# Mutating a nanobody against an Arm DNA-binding domain-containing protein

The target is an Arm DNA-binding domain-containing protein from Bacteroides ovatus.

Target sequence: MRQTFSLLFFLKKRQNHMEGLHPIMVRITINGESTEVSTGQKSLIANWNIRLHQCVGSSAKQTNLFLKSIRFRLNQIYYQQTLYGQMTTSKKVRDTFTGADKKCIIYYRYLNCIMRV

Starting nanobody, numbered sequentially along the chain: QVQLVESGGGSVQAGGSLRLSCAASGSTSDDYLMAWFRQAPGKGREGVAVIGSAPYVRDAVKGRFTISQDNAKNTLYLQMNSLKPEDTAMYYCAAIRVAYSGASGGGASGFDYWGQGTQVTVSS

Computed backbone of the complex, before any changes:
């Protein structure tokens, strides 16, 4: 059986638009079923390229490197969970990601960690 | 395109050790996930270990096998200790590019690039 897996980074628009910063989210879709999780990063709408799914502008490089690391980690989790050809779900991938991020955030917040959940 | 070449296979008695190597060449970058698969006679290819930012091995070989990577030499390794006759298989190095979404499949069907394989034979 061929399982599908895709990731999409997007801005979660807020009803209050005055400050302009919007959370960057990642949508994890496996076999048509999706879940969304925060990247811990934010962007102005004007600095977000919908087609490229990344930031643009003067400070985009650091944010985009962080998003790339999240993409890589989510792919690694997916392939770990399907290593024997078994199925997984967007919720299982998310739970592993947030569990590892929770442990990282707790340790790195005490030790100046920059990752967010 | 990336090209993968395995080496380090051979015959060993149970309890022995082997270290497999996979040389990667071509358009290599940090956008690839690397993995080891194995195929015993009459069976499908099964995943053994995958490495990205961190290593992972399947439960059946945890504590015996270690996956690692030397980015300076573009080489993937599989250290196999305490080998058992059930580890006898053709071992394959595999890779997939993960720059954007679009990955599909699980296990072996999710990987696009493959080496030729190296035989590991463990006698009792």
């Amino acid at each position: 059986m061929r399982q599908t897996f895709s990731l999409l980074f997007f801005l979660k628009k807020r009803q209050n638009h005055m400050e302009g910063l919007h959370p960057i989210m990642v949508r994890i879709t496996i076999n048509g079923e999706s879940t969304e999780v925060s990247t811990g990063q934010k962007s102005l709408i004007a600095n977000w390229n919908i087609r490229l799914h990344q930031c643009v502008g003067s400070s985009a490089k650091q944010t985009n490197l962080f998003l790339k690391s999240i993409r890589f980690r989510l792919n690694q989790i997916y392939y770990q969970q399907t290593l024997y050809g078994q199925m997984t779900t967007s919720k299982k991938v998310r739970d592993t990601f947030t569990g590892a991020d929770k442990k990282c955030i707790i340790y790195y917040r005490y030790l100046n960690c920059i990752m967010r959940v | 395109q990336v090209q993968l070449v395995e080496s380090g296979g051979g015959s060993v008695q149970a309890g022995g050790s082997l270290r497999l190597s996979c040389a990667a060449s071509g358009s290599t970058s940090d956008d690839y996930l690397m993995a080891w698969f194995r195929q015993a006679p009459g069976k499908g290819r099964e995943g053994v270990a995958v490495i990205g930012s961190a290593p992972y091995v399947r439960d059946a070989v945890k504590g015996r096998f270690t996956i690692s990577q030397d980015n300076a030499k573009n080489t993937l390794y599989l250290q196999m200790n305490s080998l058992k006759p059930e580890d006898t298989a053709m071992y394959y190095c595999a890779a997939i590019r993960v720059a954007y979404s679009g990955a599909s499949g699980g296990g072996a069907s999710g990987f696009d690039y493959w080496g030729q394989g190296t035989q590991v034979t463990v006698s009792s």

Every structure and binding outcome described here is a computed prediction, not a measurement.

## 1. Position 102

The binder's G102, in CDR3, only grazes target F5. What does G to K at position 102 do?

Result: The mutation is expected to help, and this mutant becomes the parent sequence. K102 rests against target S6, while binder S101 gains a backbone hydrogen bond with target L7 and binder A103 meets target F5. Replacing a flexible glycine may help align the loop with this target strand.

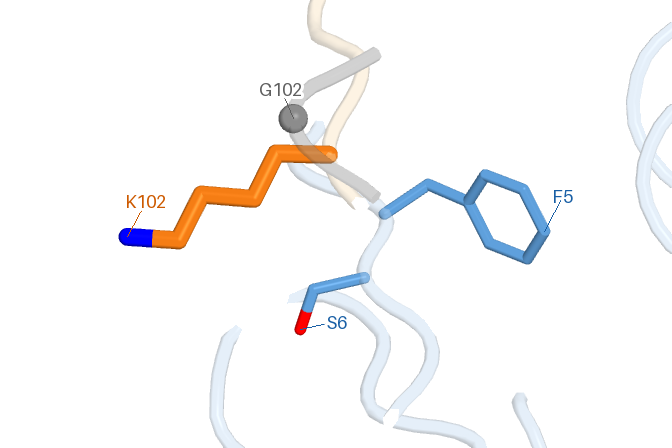
G to K at position 102, with the old residue gray, the new one orange, and target F5 and S6 blue. Only one of the repeated predictions is pictured each time, with dashes for its possible hydrogen bonds; the text goes by what most predictions agree on, which may be fewer bonds.

## 2. Position 30

In CDR1, the binder's D30 lies at the fringe of target F72. How does D to M at position 30 fare?

Result: Predicted affinity is about the same, so the parent sequence stays. M30 hardly reaches the ring either, which probably leaves its hydrophobic side chain little to bury.

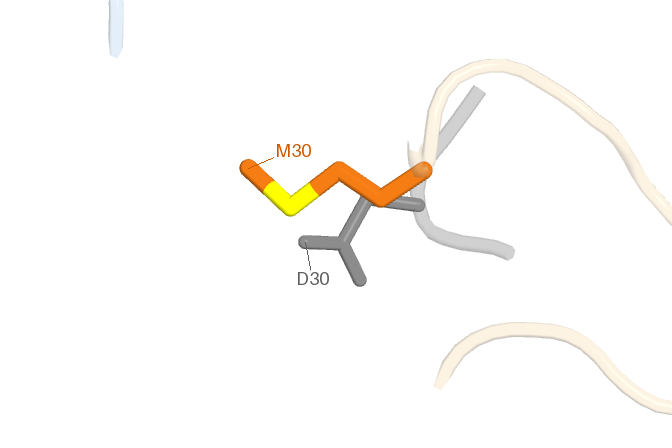
D to M at position 30, with no target residue near enough to draw.

## 3. Positions 104, 105 and 106

In the binder's CDR3, S104 contacts and hydrogen-bonds to target R2, G105 makes backbone hydrogen bonds with target Q3 and Y78, and G106 skims target Y78, T82 and G85. What follows from S to F at position 104, G to E at position 105 and G to S at position 106?

Result: The calculation strongly disfavors this mutant and cannot place it reliably on the target. Phenylalanine lacks serine's hydroxyl, and the glycines may permit a close backbone approach, but no single mutation can be blamed.

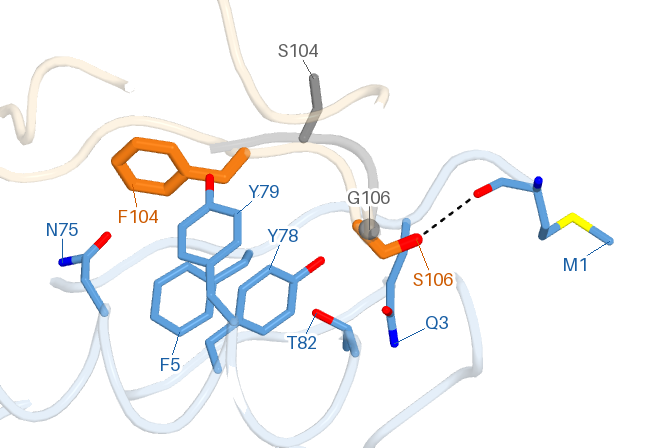
S to F at position 104 and G to S at position 106, near target Q3, F5, Y78 and T82.

## 4. Position 54

The binder's A54, in CDR2, makes a backbone hydrogen bond to target Q76. What is the effect of A to G at position 54?

Result: This mutant is expected to be a weaker binder and is dropped. The hydrogen bond survives, but binder L33 loses its packing against target F72. Glycine may loosen the loop and disturb the neighboring fit.

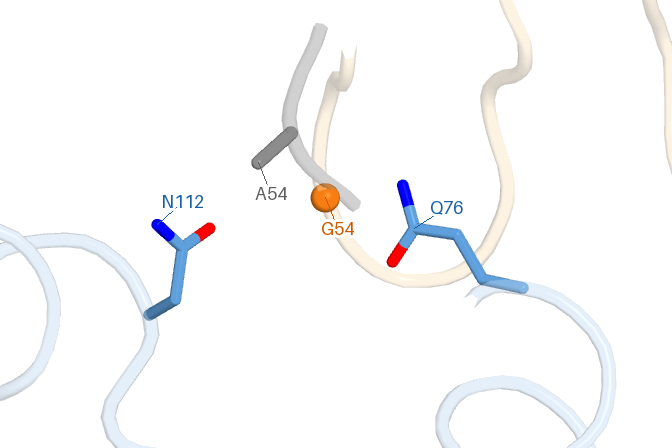
A to G at position 54, with target Q76 and N112.

## 5. Position 101

The backbone of binder S101, in CDR3, hydrogen-bonds to that of target L7. How does S to A at position 101 compare with the parent sequence?

Result: Predicted affinity is lower. A101 only brushes target S6 and L7, and the backbone bond disappears, although binder D31 gains contact with target F72. The serine hydroxyl may help shape this part of the loop.

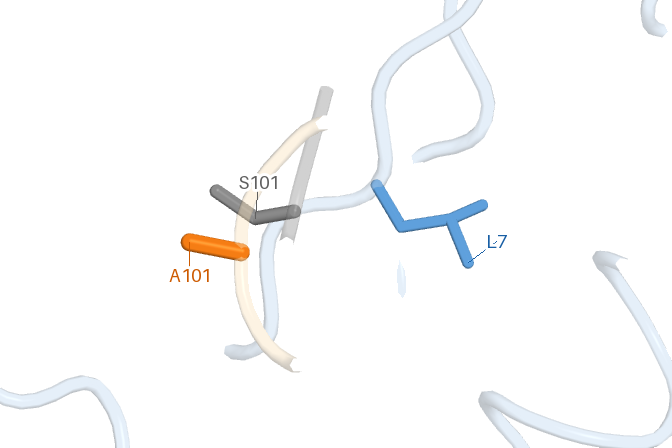
S to A at position 101, beside target L7.

## 6. Positions 33 and 103

Binder L33, in CDR1, sits against F72, N75, Q76 and Y79 on a target helix. Binder A103, in CDR3, contacts target F5 and pairs with its backbone. What happens with L to P at position 33 and A to S at position 103?

Result: The mutant is far inferior by the score, and its placement is uncertain. Proline restricts the backbone and lacks leucine's reach, a plausible cause, although the serine may contribute too.

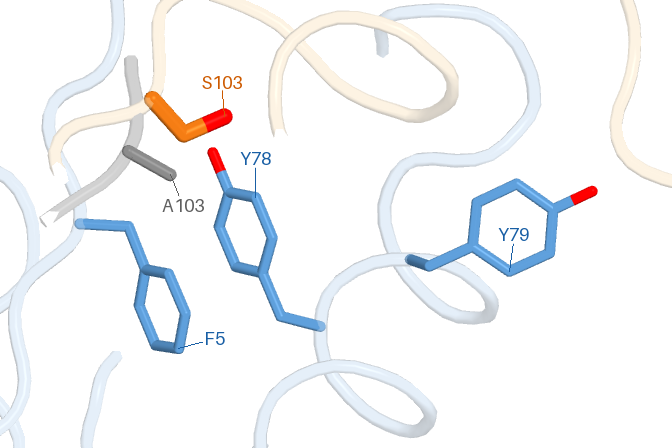
A to S at position 103, with target F5, Y78 and Y79.

## 7. Position 50

The binder's V50, in CDR2, lies against Q80 on the target helix. What does V to N at position 50 bring?

Result: It is expected to hurt greatly, and no dependable complex emerges. Asparagine puts a polar amide where a nonpolar side chain was packed, and burying it without hydrogen-bond partners is probably costly.

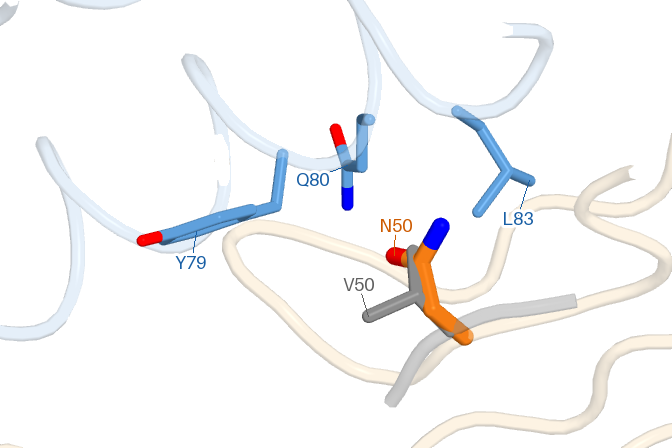
V to N at position 50, overlaid on the parent pose, with target Y79, Q80 and L83.

## 8. Positions 30 and 33

Binder D30 grazes target F72, while binder L33 covers target F72, N75, Q76 and Y79. How do D to E at position 30 and L to D at position 33 fare together?

Result: Predicted affinity is much lower, with no trustworthy binding arrangement. The first mutation is conservative, so the likelier cause is the second, which puts a charge against two aromatic rings.

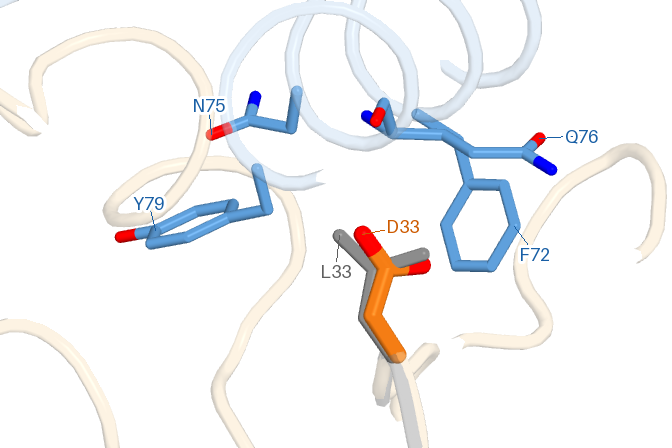
L to D at position 33, overlaid on the parent pose, with target F72, N75, Q76 and Y79.

## 9. Position 30

Binder D30 carries a negative charge at the edge of target F72. What if D to N at position 30 removes it?

Result: The calculation is essentially indifferent, and the parent sequence still carries only the K102 mutation. N30 makes the same glancing contact, suggesting that the charge matters little here.

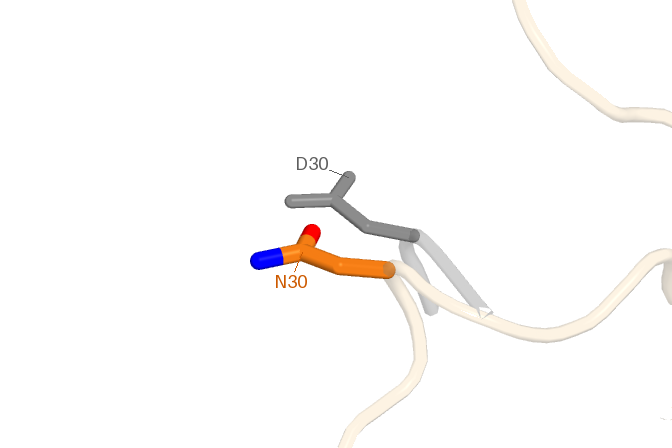
D to N at position 30, with no target residue within drawing range.

## 10. Positions 30, 103 and 106

Binder D30 skims target F72, binder A103 contacts and backbone-pairs with target F5, and binder G106 brushes target Y78, T82 and G85. What comes of D to M at position 30, A to T at position 103 and G to P at position 106?

Result: The combination is favored by the calculation and becomes the parent sequence. M30 remains peripheral, T103 meets target T4, and P106 nestles against target Q3, T82 and G85. Hydrogen bonds from binder S101, S104 and G105 to target L7, R2 and Q3, respectively, are lost.

Proline may compensate by adding contact surface and stiffening the loop. Since M30 alone is neutral, the CDR3 mutations are the likelier source of the gain, but their effects cannot be separated.

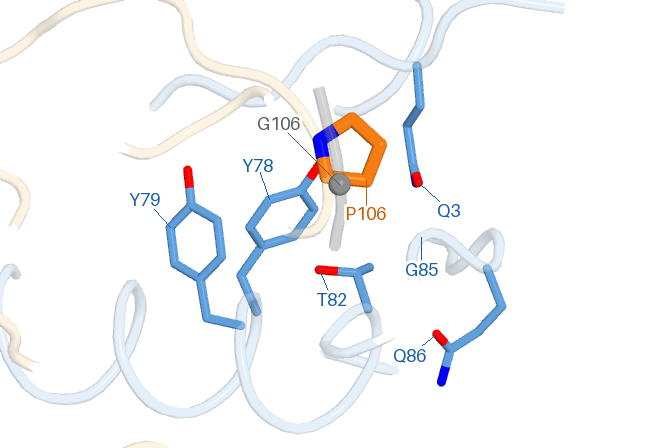
G to P at position 106, with target Q3, T82, G85 and Q86 among its neighbors.

## 11. Position 33

Binder L33 now contacts target F72, Q76 and Y79. What does L to I at position 33 do?

Result: The mutant is expected to be a stronger binder and takes over as the parent sequence. I33 keeps those contacts and adds target N75. Binder S53 and S101 gain packing against target F72 and S6, respectively, and binder Y56 hydrogen-bonds to target Y84. Isoleucine is similarly hydrophobic but branches nearer the backbone, which may fit this helix face more closely.

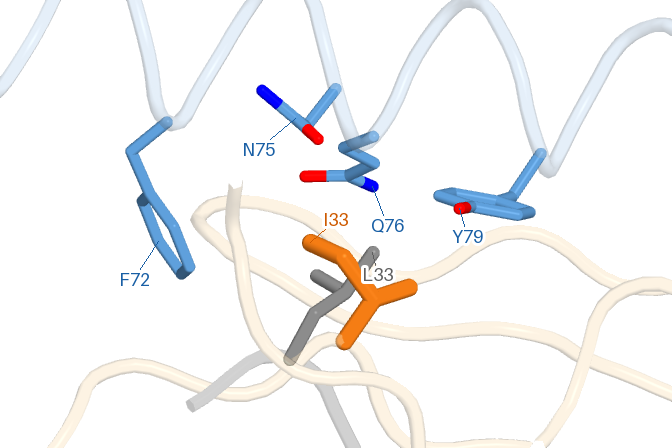
L to I at position 33, facing target F72, N75, Q76 and Y79.

## 12. Positions 52 and 54

In CDR2, binder G52 and A54 both make backbone hydrogen bonds to target Q76. What is predicted for G to K at position 52 with A to S at position 54?

Result: The pair is expected to hurt badly, and the calculation finds no convincing pose. A long lysine may not fit where the loop approaches target Q76, though the serine's share is unknown.

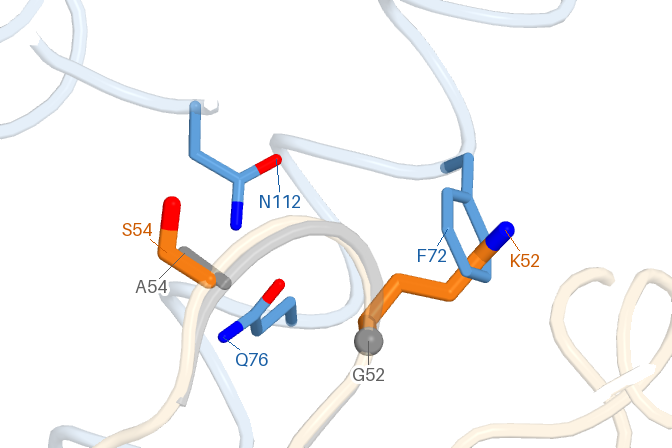
G to K at position 52 and A to S at position 54, overlaid on the parent pose, with target F72, Q76 and N112.

## 13. Position 50

Binder V50 now touches target L83 as well as Q80. How does V to N at position 50 fare in this parent sequence?

Result: Once again, predicted affinity is far lower and the pose is unresolved. The same outcome in two backgrounds supports the inference that this site needs a nonpolar side chain.

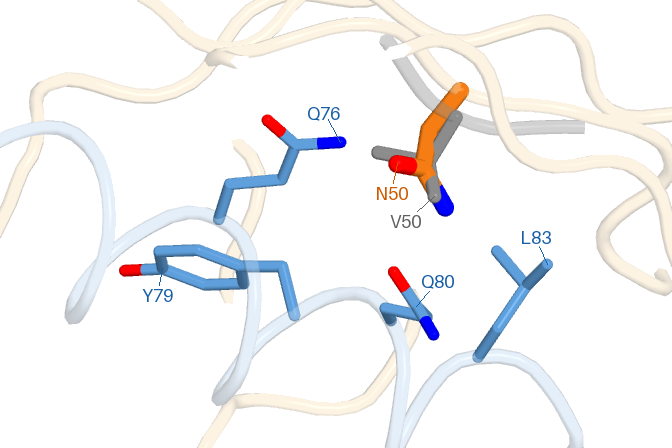
V to N at position 50, overlaid on the parent pose, with target Q76, Y79, Q80 and L83.

## 14. Position 98

The binder's V98, in CDR3, presses against target R71, F72 and N75. What follows from V to Y at position 98?

Result: This mutant is expected to be a much weaker binder. Y98 touches the same residues, so the contacts do not explain the drop. The large ring may be hard to accommodate against the helix.

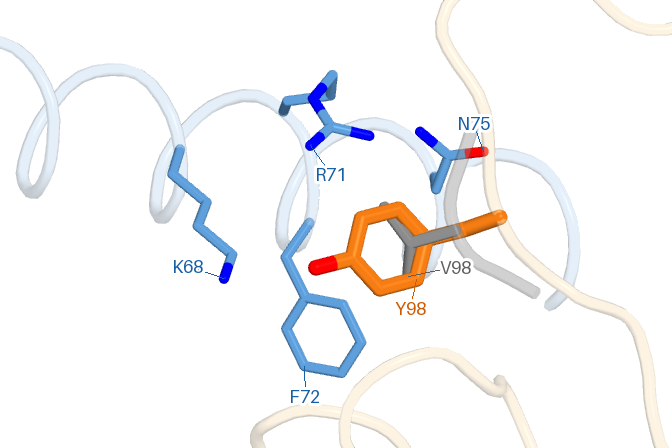
V to Y at position 98, with target K68, R71, F72 and N75.

## 15. Position 107

Binder G107, in CDR3, shares a backbone hydrogen bond with target T82. What is the effect of G to Y at position 107?

Result: The mutation is heavily disfavored by the calculation. Y107 lies against target Y84, but the bond to T82 is gone. Binder M30 gains contact with target S69 and F72, while binder S53 leaves F72 and binder Y56 and T103 lose hydrogen bonds to target Y84 and R2, respectively. Glycine probably allows a close backbone fit that tyrosine disrupts.

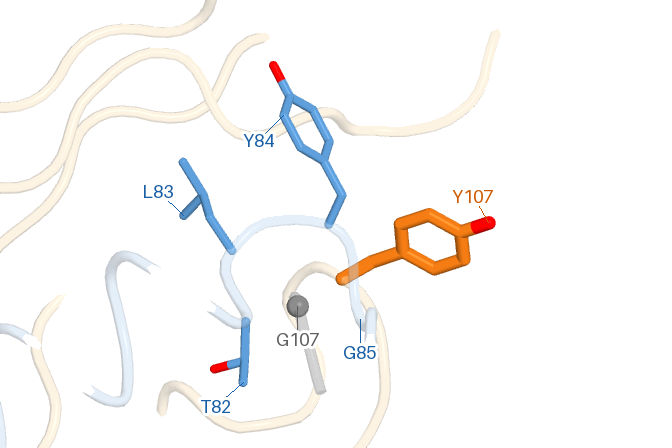
G to Y at position 107, with target T82, L83, Y84 and G85.

## 16. Position 57

In CDR2, binder V57 makes only faint contact with target Y84. What happens with V to W at position 57?

Result: The mutant is about level by the score and is not kept. W57 still scarcely reaches Y84. Binder V48 and Y56 gain backbone hydrogen bonds to target Y84, and binder I51 to target Q76, while binder S53 loses its hold on target F72 and Q76. These shifts may cancel out.

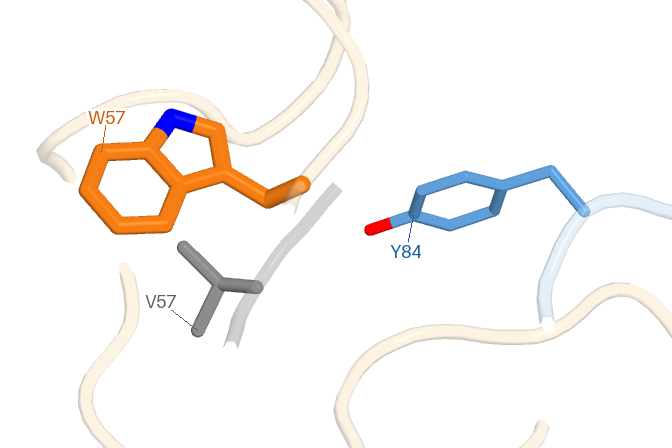
V to W at position 57, with the parent laid onto the mutant's pose beside target Y84.

## 17. Position 110

The binder's G110, in CDR3, lightly brushes target Y79. How does G to Y at position 110 fare?

Result: By the score, it is inferior to the parent sequence. Y110 hydrogen-bonds to target N75 and contacts target Y78 and Y79. However, binder Y56 loses its packing with target L83 and its bond to target Y84, and binder P106 pulls away from target T82. Making room for the ring seems to cost more than it returns.

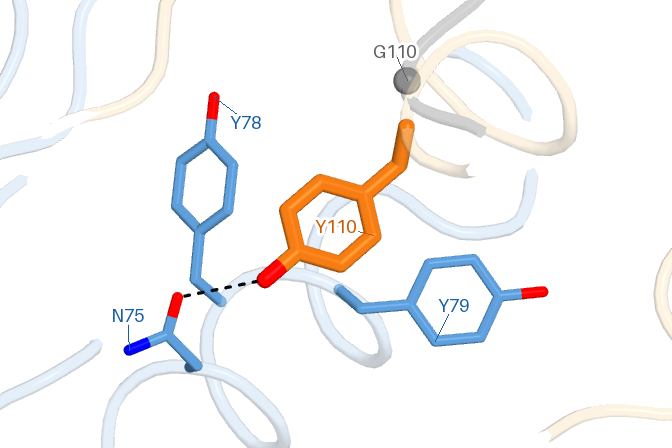
G to Y at position 110, with target N75, Y78 and Y79.

## 18. Positions 96 and 99

In CDR3, binder I96 rests on target Y79, and binder A99 makes a backbone hydrogen bond to target N75. What do I to V at position 96 and A to S at position 99 do together?

Result: Predicted affinity is higher, and both mutations are kept. V96 and S99 retain those contacts. Binder M30 now settles against target K68, S69 and F72, while binder D31 loses its salt bridge to K68 and binder S101 its packing with target S6. A small repositioning along the helix may explain the gain, which cannot be assigned to either mutation alone.

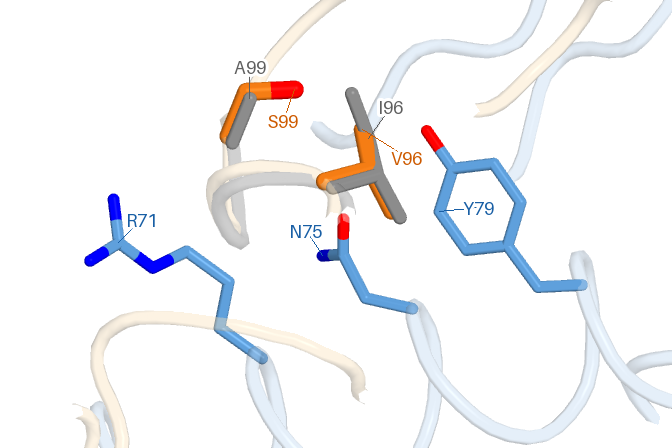
I to V at position 96 and A to S at position 99, with target R71, N75 and Y79.

## What the predictions favor

Mutant 18 is the best overall, with far higher predicted affinity than the starting nanobody. It carries M30, I33, V96, S99, K102, T103 and P106.

Final sequence: QVQLVESGGGSVQAGGSLRLSCAASGSTSMDYIMAWFRQAPGKGREGVAVIGSAPYVRDAVKGRFTISQDNAKNTLYLQMNSLKPEDTAMYYCAAVRVSYSKTSGPGASGFDYWGQGTQVTVSS

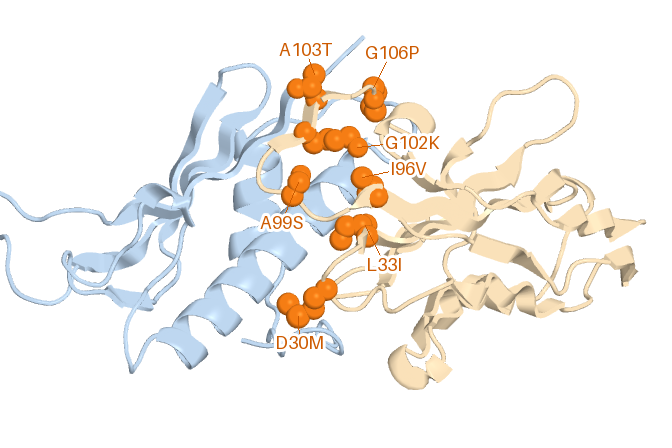
The final complex, with the target pale blue, the binder pale orange, and side chains that differ from the start as orange spheres.

Along the target helix, the predictions favor compact hydrophobic side chains: binder I33 against target F72 and Y79, V50 against Q80, V96 against Y79, and V98 against R71, F72 and N75. Aromatic binder residues, untested by mutation, extend this surface: F37 and Y56 on target L83, F111 on target Y79, and Y100 on target F9, H53 and R71.

Along the target strand, they favor backbone pairing, with binder Y100, K102 and S104 bonded to target L7, F5 and Q3, respectively. The calculation prefers serine to alanine at binder position 101, lysine to glycine at 102, and alanine to glycine at 54. Near target T82, it favors binder G107 and, as part of a combination, P106.

The predictions argue against polar replacements at binder position 50 and probably 33, and against bulky ones at 98, 107, 110 and probably 52. Binder positions 30 and 57 tolerate the single mutations tried. Overall, they favor a close backbone fit and modest nonpolar side chains over added aromatic bulk.